# Designing a small binder for a PPM-type phosphatase domain

A surface built largely from β-strands poses a twofold chemical problem. Its backbone offers hydrogen bonds that need well-aligned partners, while its side chains mix greasy patches with hydroxyls and charges. The target here, a PPM-type phosphatase domain-containing protein from Chloroflexota, presents such a site. All structures and binding outcomes below are computed estimates, and none has been measured.

Target sequence: MAIYQRAQADGTEMGTTLTAALVINMRAYIVNVGDSRTYLFRDSAGLIQITRDHSLVASLVAFGQITPDEIYTHPDRSKIYRSLGQGDELHVDSFAIDLQPHDRLLLCSDGLWEMVRDPAIERVVRANDNPSVLCDRLVQMALRGGGCDNISVVVAEV

Starting binder, 64 residues: MIKASAKKVGDNVLVIFKRKKHNGEDIYILVEADLPAEEAKEVKKELKKKGFYSDPSSLDVIDQ

Predicted complex (target, then binder):
């Protein structure tokens, strides 16, 4: 099975990413696959990356730097996937956070955060502008930084 | 009430979805998915066929 996956050189395993937030009653439930990211911006705390990139986590486990138990210190993790040609599992991280009025959530692809570093993202999402203006600005900054096609952002203000 | 917007360059799938619950609470679903172009086309086709996301031109807002 593993040989079949390697022979395919299939990009779908690492070319498919997802970050998502379900918001109910001032609480956000966040899931993430791959290296897309969800950030929280709170004026008192700044920009905080809620999600962790999956490729780094997989490497840490594979190198034995952390135990399987340490990955799953959060009992809210709902699903684990592993890549193989049949019966593959994807690692899905899950998070839950309490929201406050005026918090901002940013969901983004690597086309953004590879081009626009966290301090620059924070400066944009701190501005007193509506989400549409913030999205436009972030995309324009990413285009100036490298101009790739996979730039995507979702901004929500609570 | 949440204010949300989305923007992209490329074929990523972006969703902003709002559903009102019976008790007056709103549920928001925000999604960013980075799919290869062929898979993105297939996902959009399947969602449209199944009646999810009936507006194929808008990835920003589905249930307004």
């Amino acid at each position: 099975m593993a040989i079949y996956q390697r022979a395919q050189a299939d990009g779908t395993e690492m070319g498919t990413t997802l970050t998502a937030a379900l918001v109910i009653n001032m609480r956000a439930y966040i899931v993430n696959v791959g290296d897309s990211r969800t950030y929280l911006f709170r004026d008192s705390a700044g920009l905080i990356q809620i999600t962790r990139d999956h490729s780094l986590v997989a490497s840490l486990v594979a190198f034995g730097q952390i135990t399987p138990d340490e990955i799953y210190t959060h009992p809210d993790r709902s699903k684990i996937y592993r890549s193989l040609g049949q019966g593959d599992e994807l690692h899905v991280d899950s998070f839950a956070i309490d929201l406050q009025p005026h918090d901002r959530l940013l969901l983004c692809s690597d086309g953004l955060w590879e081009m626009v570093r966290d301090p620059a993202i924070e400066r944009v999402v701190r501005a007193n502008d509506n989400p549409s203006v913030l999205c436009d600005r972030l995309v324009q900054m990413a285009l100036r930084g490298g101009g790739c096609d996979n730039i995507s952002v979702v901004v929500a203000e609570v | 009430m949440i204010k949300a917007s989305a923007k992209k360059v490329g074929d990523n799938v972006l969703v902003i979805f709002k559903r009102k619950k019976h008790n007056g609470e709103d549920i928001y679903i925000l999604v960013e998915a980075d799919l290869p172009a062929e898979e993105a086309k297939e996902v959009k086709k399947e969602l449209k066929k199944k009646g999810f996301y009936s507006d194929p031109s808008s990835l920003d807002v589905i249930d307004q």

The binder's first strand pairs with the target's Ile151 to Glu157 stretch, and its third strand with the target's Thr17 to Val23 stretch. Each variant mutates the running best, initially this starting binder. Mutated positions always belong to the binder.

## Ser5 to Pro, Glu32 to Trp

Ser5 lies against target Pro131 and Ser132 and pairs with the backbone of target Val155. Glu32 hydrogen-bonds to target Ser36 and Ser152. What happens when both strand positions take rings?

Prediction: The variant scores far below the starting binder, and no reliable complex emerges. Proline lacks the backbone NH used in strand pairing, and tryptophan replaces a carboxylate with a bulky ring, so either could be responsible.

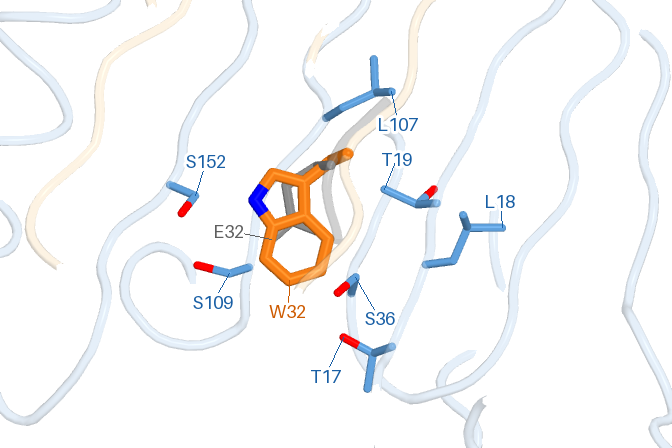
Binder Glu32 to Trp near target Thr19, Ser36 and Ser152, with the old side chain gray, the new one orange and target residues blue. These views use one predicted model apiece and draw its polar contacts as dashes; the discussion ignores those that don't recur across predictions.

## Ile27 to Val

Ile27, on the third strand, rests against target Ile24. Does removing one carbon matter?

Prediction: The predicted affinity is about the same, and the running best stays. Valine still reaches target Ile24, suggesting that either branched side chain serves.

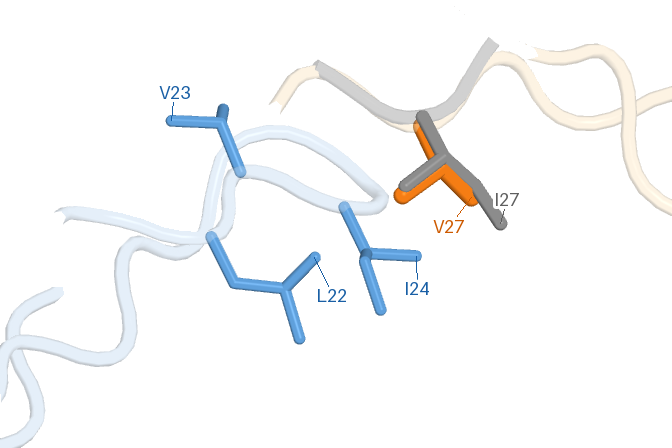
Binder Ile27 to Val beside target Leu22, Val23 and Ile24.

## Ile27 to Val, Leu35 to Ile

The same mutation beside target Ile24 now accompanies one at Leu35, a loop residue that grazes target Thr16. How does the pair fare?

Prediction: It scores above the starting binder and becomes the running best. Val27 touches target Leu22 and Ile24. Ile35 still only grazes target Thr16, but binder Pro36, Glu39 and Val43 now engage that residue. Since Val27 alone was neutral, Ile35 or the combination probably helps seat the loop and the following helix.

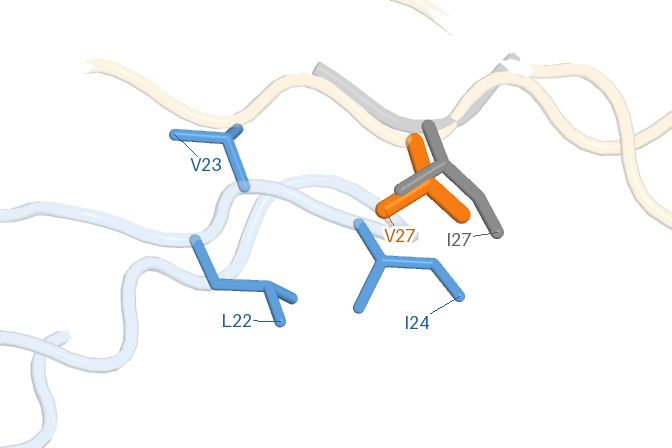
Binder Ile27 to Val with target Leu22, Val23 and Ile24.

## Val43 to Ile, Lys50 to Arg

On the binder's helix, Val43 contacts target Thr16 and Leu90. Lys50 lies against target Val31 and Val92 and hydrogen-bonds to target Ser94. Can larger relatives fill these roles?

Prediction: The predicted affinity is lower, so both mutations are dropped. Ile43 merely brushes target Ile3, Arg50 has no lasting partner, and binder Pro36 and Glu39 let go of target Thr16. The helix appears displaced, though neither mutation can be singled out.

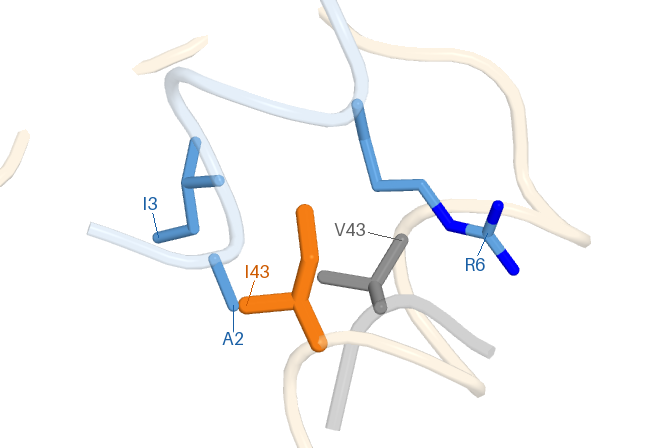
Binder Val43 to Ile near target Ala2, Ile3 and Arg6, with the old binder superposed on the new pose.

## Leu14 to Phe, Ala33 to Gly

Leu14, on the second strand, covers target Ser152 and Val154, while Ala33, on the third, touches target Leu18. What follows from enlarging one and trimming the other?

Prediction: This variant scores below the running best and is set aside. Phe14 leaves leucine's partners and skims target Leu18, while Gly33 makes only faint contact. Lost packing at either position could explain the result, as could glycine's flexibility within a strand.

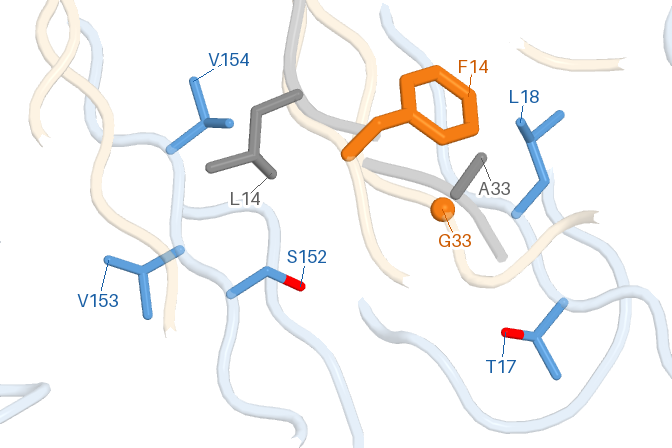
Binder Leu14 to Phe and Ala33 to Gly among target Thr17, Leu18, Ser152 and Val154.

## Ser5 to Trp, Glu25 to Leu

Ser5 sits against target Pro131 and Ser132. Glu25 touches target Ile24 and hydrogen-bonds to target Asn25. Do hydrophobic replacements suit these spots?

Prediction: The predicted affinity is far lower, with no dependable binding pose, and the running best stands. Tryptophan may crowd the start of the target helix, and leucine cannot make a side-chain hydrogen bond. Their effects cannot be separated.

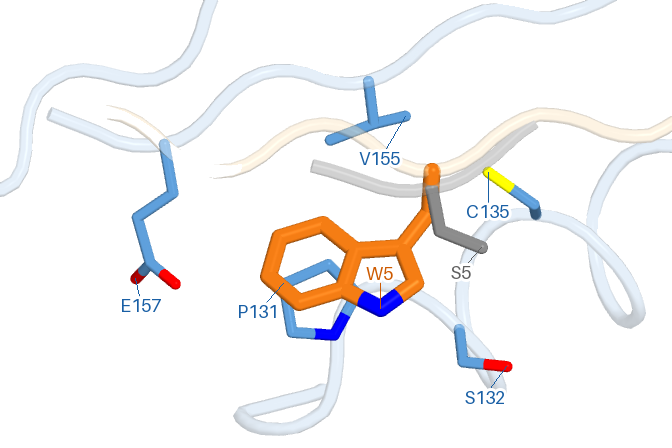
Binder Ser5 to Trp near target Pro131, Ser132 and Val155.

## Leu14 to Phe, Phe52 to Leu

Leu14 contacts target Ser152 and Val154. Phe52, in a loop, spans target Ala20, Ala21, Leu22 and Val31. Can the two trade side chains?

Prediction: The swap scores far below the running best and is discarded. Neither new residue holds a steady target contact, and binder Ile16 loses target Val154. Leucine may be too small for the patch that Phe52 covered, although Phe14 could also contribute.

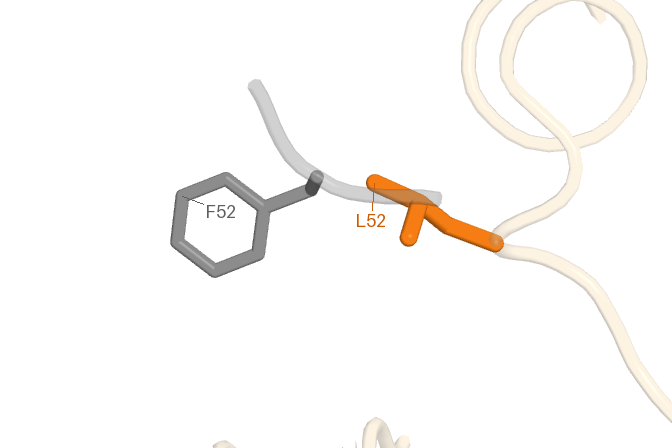
Binder Phe52 to Leu, with the old binder superposed on the new pose.

## Ile2 to Leu

Ile2, just before the first strand, touches target Val23. Does the position of its branch matter?

Prediction: The predicted affinity is essentially unchanged, and Ile2 stays. Leucine adds contact with target Ala156, while binder Lys3 loses target Pro131 and binder Ile29 loses target Leu22. The gains and losses may cancel.

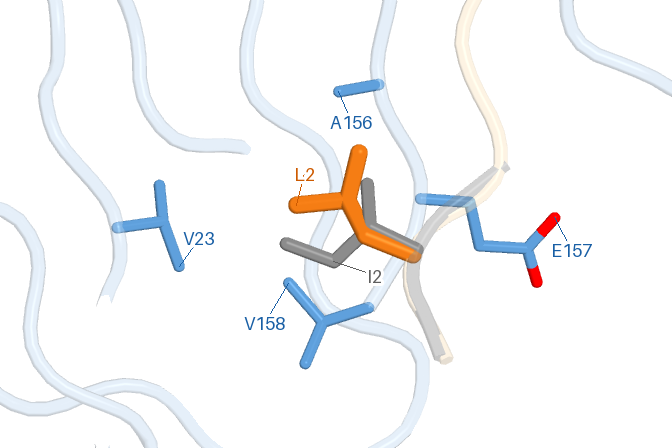
Binder Ile2 to Leu beside target Val23 and Ala156.

## Val9 to His, Asp34 to Thr

Val9 rests on target Ile151 and makes backbone hydrogen bonds to it and to target Asn150. Asp34 pairs with the backbone of target Thr17. What do these strand mutations bring?

Prediction: Together they score far below the running best and are not kept. His9 reaches target Leu143 but loses the bond to target Asn150, while Thr34 adds a hydrogen bond to target Thr17. Binder Leu14 comes away from target Ser152 and Val154, which may outweigh the gains. The responsible mutation is unclear.

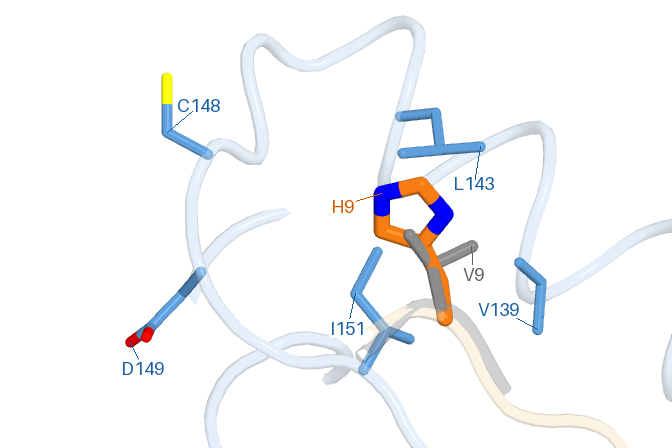
Binder Val9 to His near target Val139, Leu143 and Ile151.

## Glu46 to Met

Glu46, on the helix, lies against target Leu90 and Val92, close to target Glu89. How does an uncharged side chain do here?

Prediction: The predicted affinity is higher, and this variant becomes the running best. Met46 keeps the contact with target Val92, though not Leu90. It probably helps by removing repulsion from target Glu89 and placing a flexible, nonpolar chain against valine.

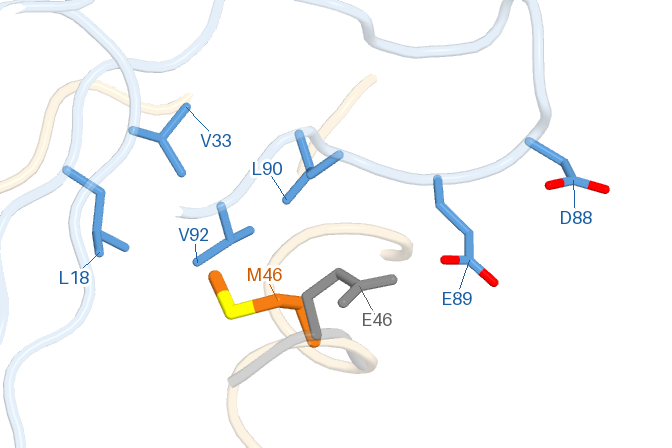
Binder Glu46 to Met near target Glu89, Leu90 and Val92.

## Lys7 to Ile, Glu32 to Ala

Lys7 runs along target Cys135 and Val139 and forms a salt bridge with target Asp136. Glu32 hydrogen-bonds to target Ser36 and touches target Cys108, Ser109 and Ser152. What if both charges go?

Prediction: The variant falls far below the running best, which is retained. Backbone pairing survives at both positions, and Ala32 touches target Leu107 and Cys108. However, the salt bridge and the bond to target Ser36 disappear, suggesting that nonpolar packing cannot replace them both.

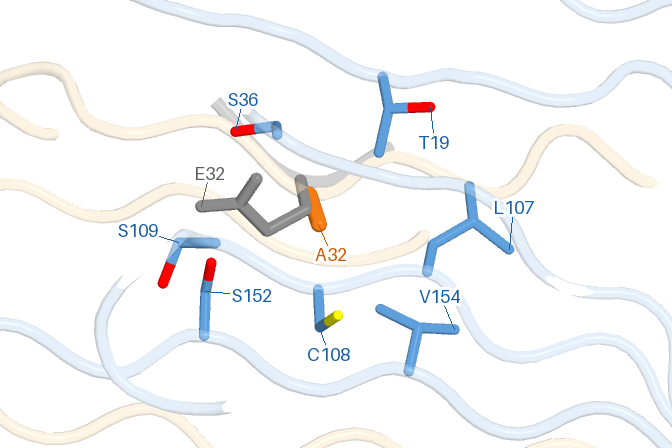
Binder Glu32 to Ala among target Ser36, Leu107, Cys108 and Ser152.

## Val9 to Tyr, Glu32 to Ala

In the running best, Val9 touches target Leu143 and Ile151, and Glu32 reaches target Ser36. How does this pairing fare, with Lys7 in place?

Prediction: Again the predicted affinity is far lower, and neither mutation is kept. Tyr9 retains valine's packing partners but loses the backbone bond to target Asn150. Ala32 cannot hydrogen-bond to target Ser36, and its presence in both this variant and the last makes it the likelier cause.

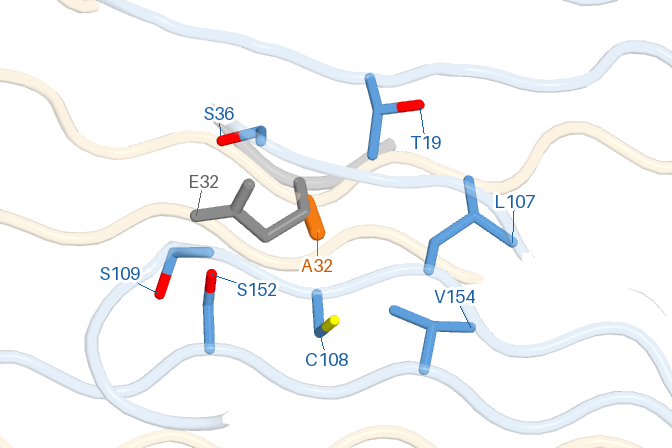
Binder Glu32 to Ala with target Thr19, Ser36, Ser109 and Ser152.

## Leu30 to Ile, Glu42 to Arg

Leu30, on the third strand, contacts target Leu107 and Val154. Glu42, on the helix, touches target Glu89 and hydrogen-bonds to the backbone of target Leu90. What do an isomer and a charge reversal achieve?

Prediction: They score far below the running best and are left behind. Ile30 preserves leucine's contacts, whereas Arg42 finds no stable partner despite the acidic target Glu89. Losing the helix's hydrogen bond is a plausible cause, though Ile30 is not cleared.

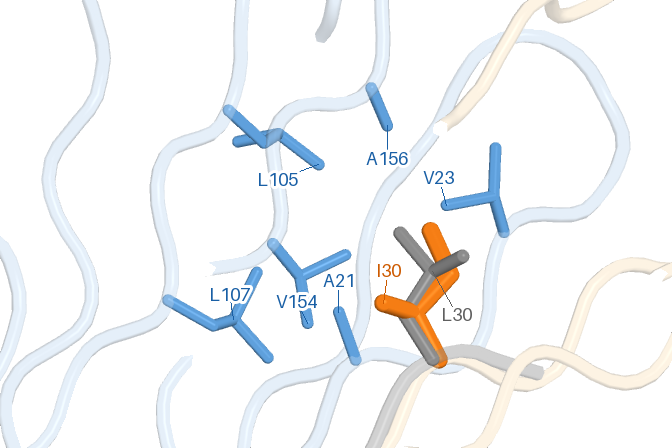
Binder Leu30 to Ile near target Ala21, Leu107 and Val154.

## Val9 to Tyr, Val31 to Ile

Val9 meets target Leu143 and Ile151, and Val31, on the third strand, meets target Ala20. Is there room for more bulk at both?

Prediction: The variant scores about level with the running best, which remains in place. Tyr9 keeps its packing partners but not the bond to target Asn150, and Ile31 additionally reaches target Leu18. Both seem to fit without a net benefit.

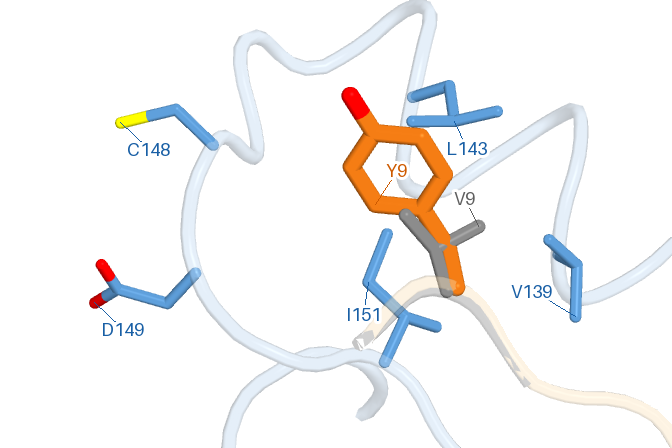
Binder Val9 to Tyr beside target Val139, Leu143 and Ile151.

## Val9 to Tyr

Val9 packs against target Leu143 and Ile151 and bonds to the backbone of target Asn150. What does tyrosine do alone?

Prediction: There is no appreciable change in predicted affinity, so Val9 stays. Position 9 loses its bond to target Asn150, but binder Asp11 forms one, perhaps compensating. This tolerance points to Ala32 as the main liability in the earlier Tyr9 and Ala32 variant.

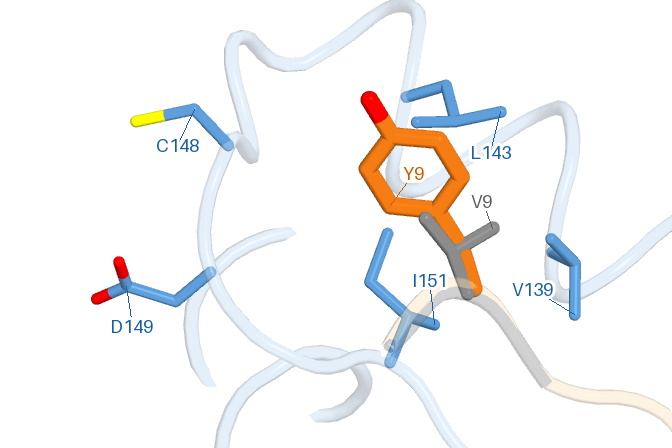
Binder Val9 to Tyr near target Leu143, Cys148, Asp149 and Ile151.

## Lys7 to Ile, Val13 to Ala

Lys7 forms the salt bridge to target Asp136, while Val13, on the second strand, has no persistent target contact. What happens when these change and Glu32 stays?

Prediction: The predicted affinity is lower, and the variant is dropped. Ile7 still lies against target Cys135, Asp136 and Val139, but binder Lys8 and Val9 lose contacts. The missing salt bridge is the likely cause, although Ala13, also clear of the target, could affect the binder's fold.

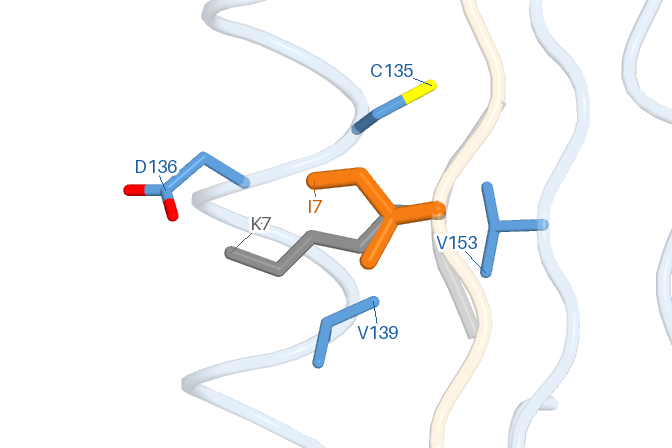
Binder Lys7 to Ile beside target Cys135, Asp136 and Val139.

## Lys21 to Tyr

Lys21, on the second strand, leans on target Ile24. Does an aromatic ring suit this hydrophobic neighbor?

Prediction: This single mutation scores far below the running best and is not adopted. Tyr21 makes no steady target contact, and binder Pro36 and Glu39 lose their hold on target Thr16. The binder may have shifted as a whole, since the local loss hardly explains so large a drop.

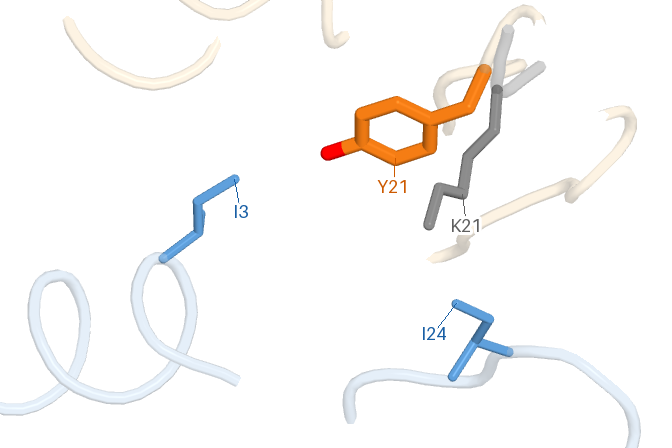
Binder Lys21 to Tyr with target Ile3 and Ile24.

## Ser5 to Ala

Ser5 touches target Pro131 and Ser132 and pairs with the backbone of target Val155. Does its hydroxyl matter?

Prediction: The predicted affinity is far lower, so Ser5 stays. Alanine keeps all these contacts, yet binder Val31 loses target Ala20 and binder Pro36 loses target Gly15 and Thr16. The local contacts do not explain the drop, but serine appears to offer more than small size.

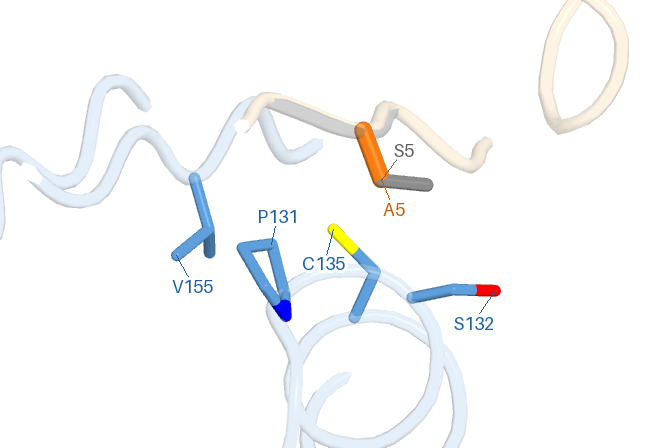
Binder Ser5 to Ala near target Pro131, Ser132 and Val155.

## Tyr28 to Trp, Leu47 to Val

Tyr28 pairs with target Val23 through its backbone, and Leu47 reaches from the helix to target Leu18. How do a larger ring and a shorter branch compare?

Prediction: The pair scores far below the running best and is not kept. Trp28 retains the backbone pairing, but Val47 loses target Leu18 and binder Pro36 leaves target Gly15 and Thr16. Valine may be too short to anchor the helix, though Trp28 could share responsibility.

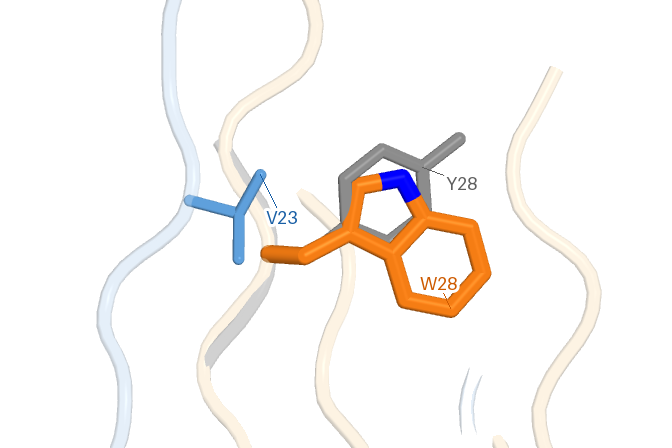
Binder Tyr28 to Trp beside target Val23.

## The final design

The best design overall carries Ile27 to Val, Leu35 to Ile and Glu46 to Met. Its predicted affinity is far higher than the starting binder's, and its interface is modelled with confidence.

Final sequence: MIKASAKKVGDNVLVIFKRKKHNGEDVYILVEADIPAEEAKEVKKMLKKKGFYSDPSSLDVIDQ

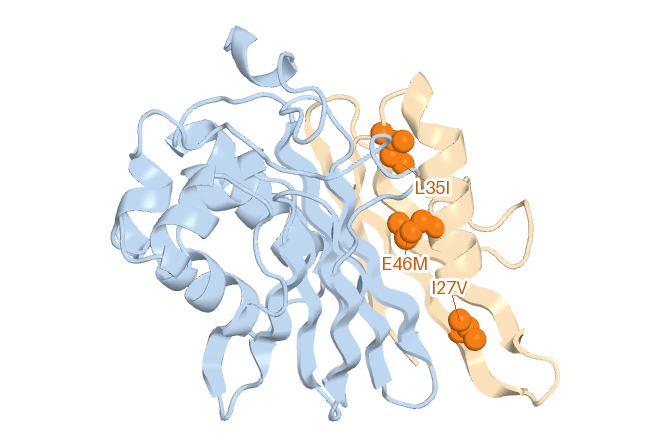
The whole final complex, with the target pale blue, the binder pale orange and side chains that differ from the start as orange spheres.

## What this target wants from a binder

The predictions favor backbone pairing along both target strands, through binder positions 3, 5, 7 and 9 on one side and 28, 30, 32 and 34 on the other. Within that framework they favor serine at 5, lysine at 7 opposite target Asp136, and glutamate at 32 reaching target Ser36.

They also favor well-fitted nonpolar packing: binder Leu14 and Leu30 on target Val154, Leu47 on target Leu18, and Phe52 over target Ala20 to Leu22. On the helix, uncharged Met46 is preferred to an acid near target Glu89, while Glu42 and Lys50 supply hydrogen bonds to target Leu90 and Ser94. Binder Pro36, Glu39 and Val43 settle around target Thr16 once Ile35 and Val27 are present. Binder positions 2, 9, 27 and 31 tolerate the hydrophobic or aromatic alternatives tried.

The clearest mutations to avoid are Ser5 to Ala and Lys21 to Tyr, each unfavorable alone, followed by Glu32 to Ala. The other preferences for original residues rest on paired mutations and are less certain.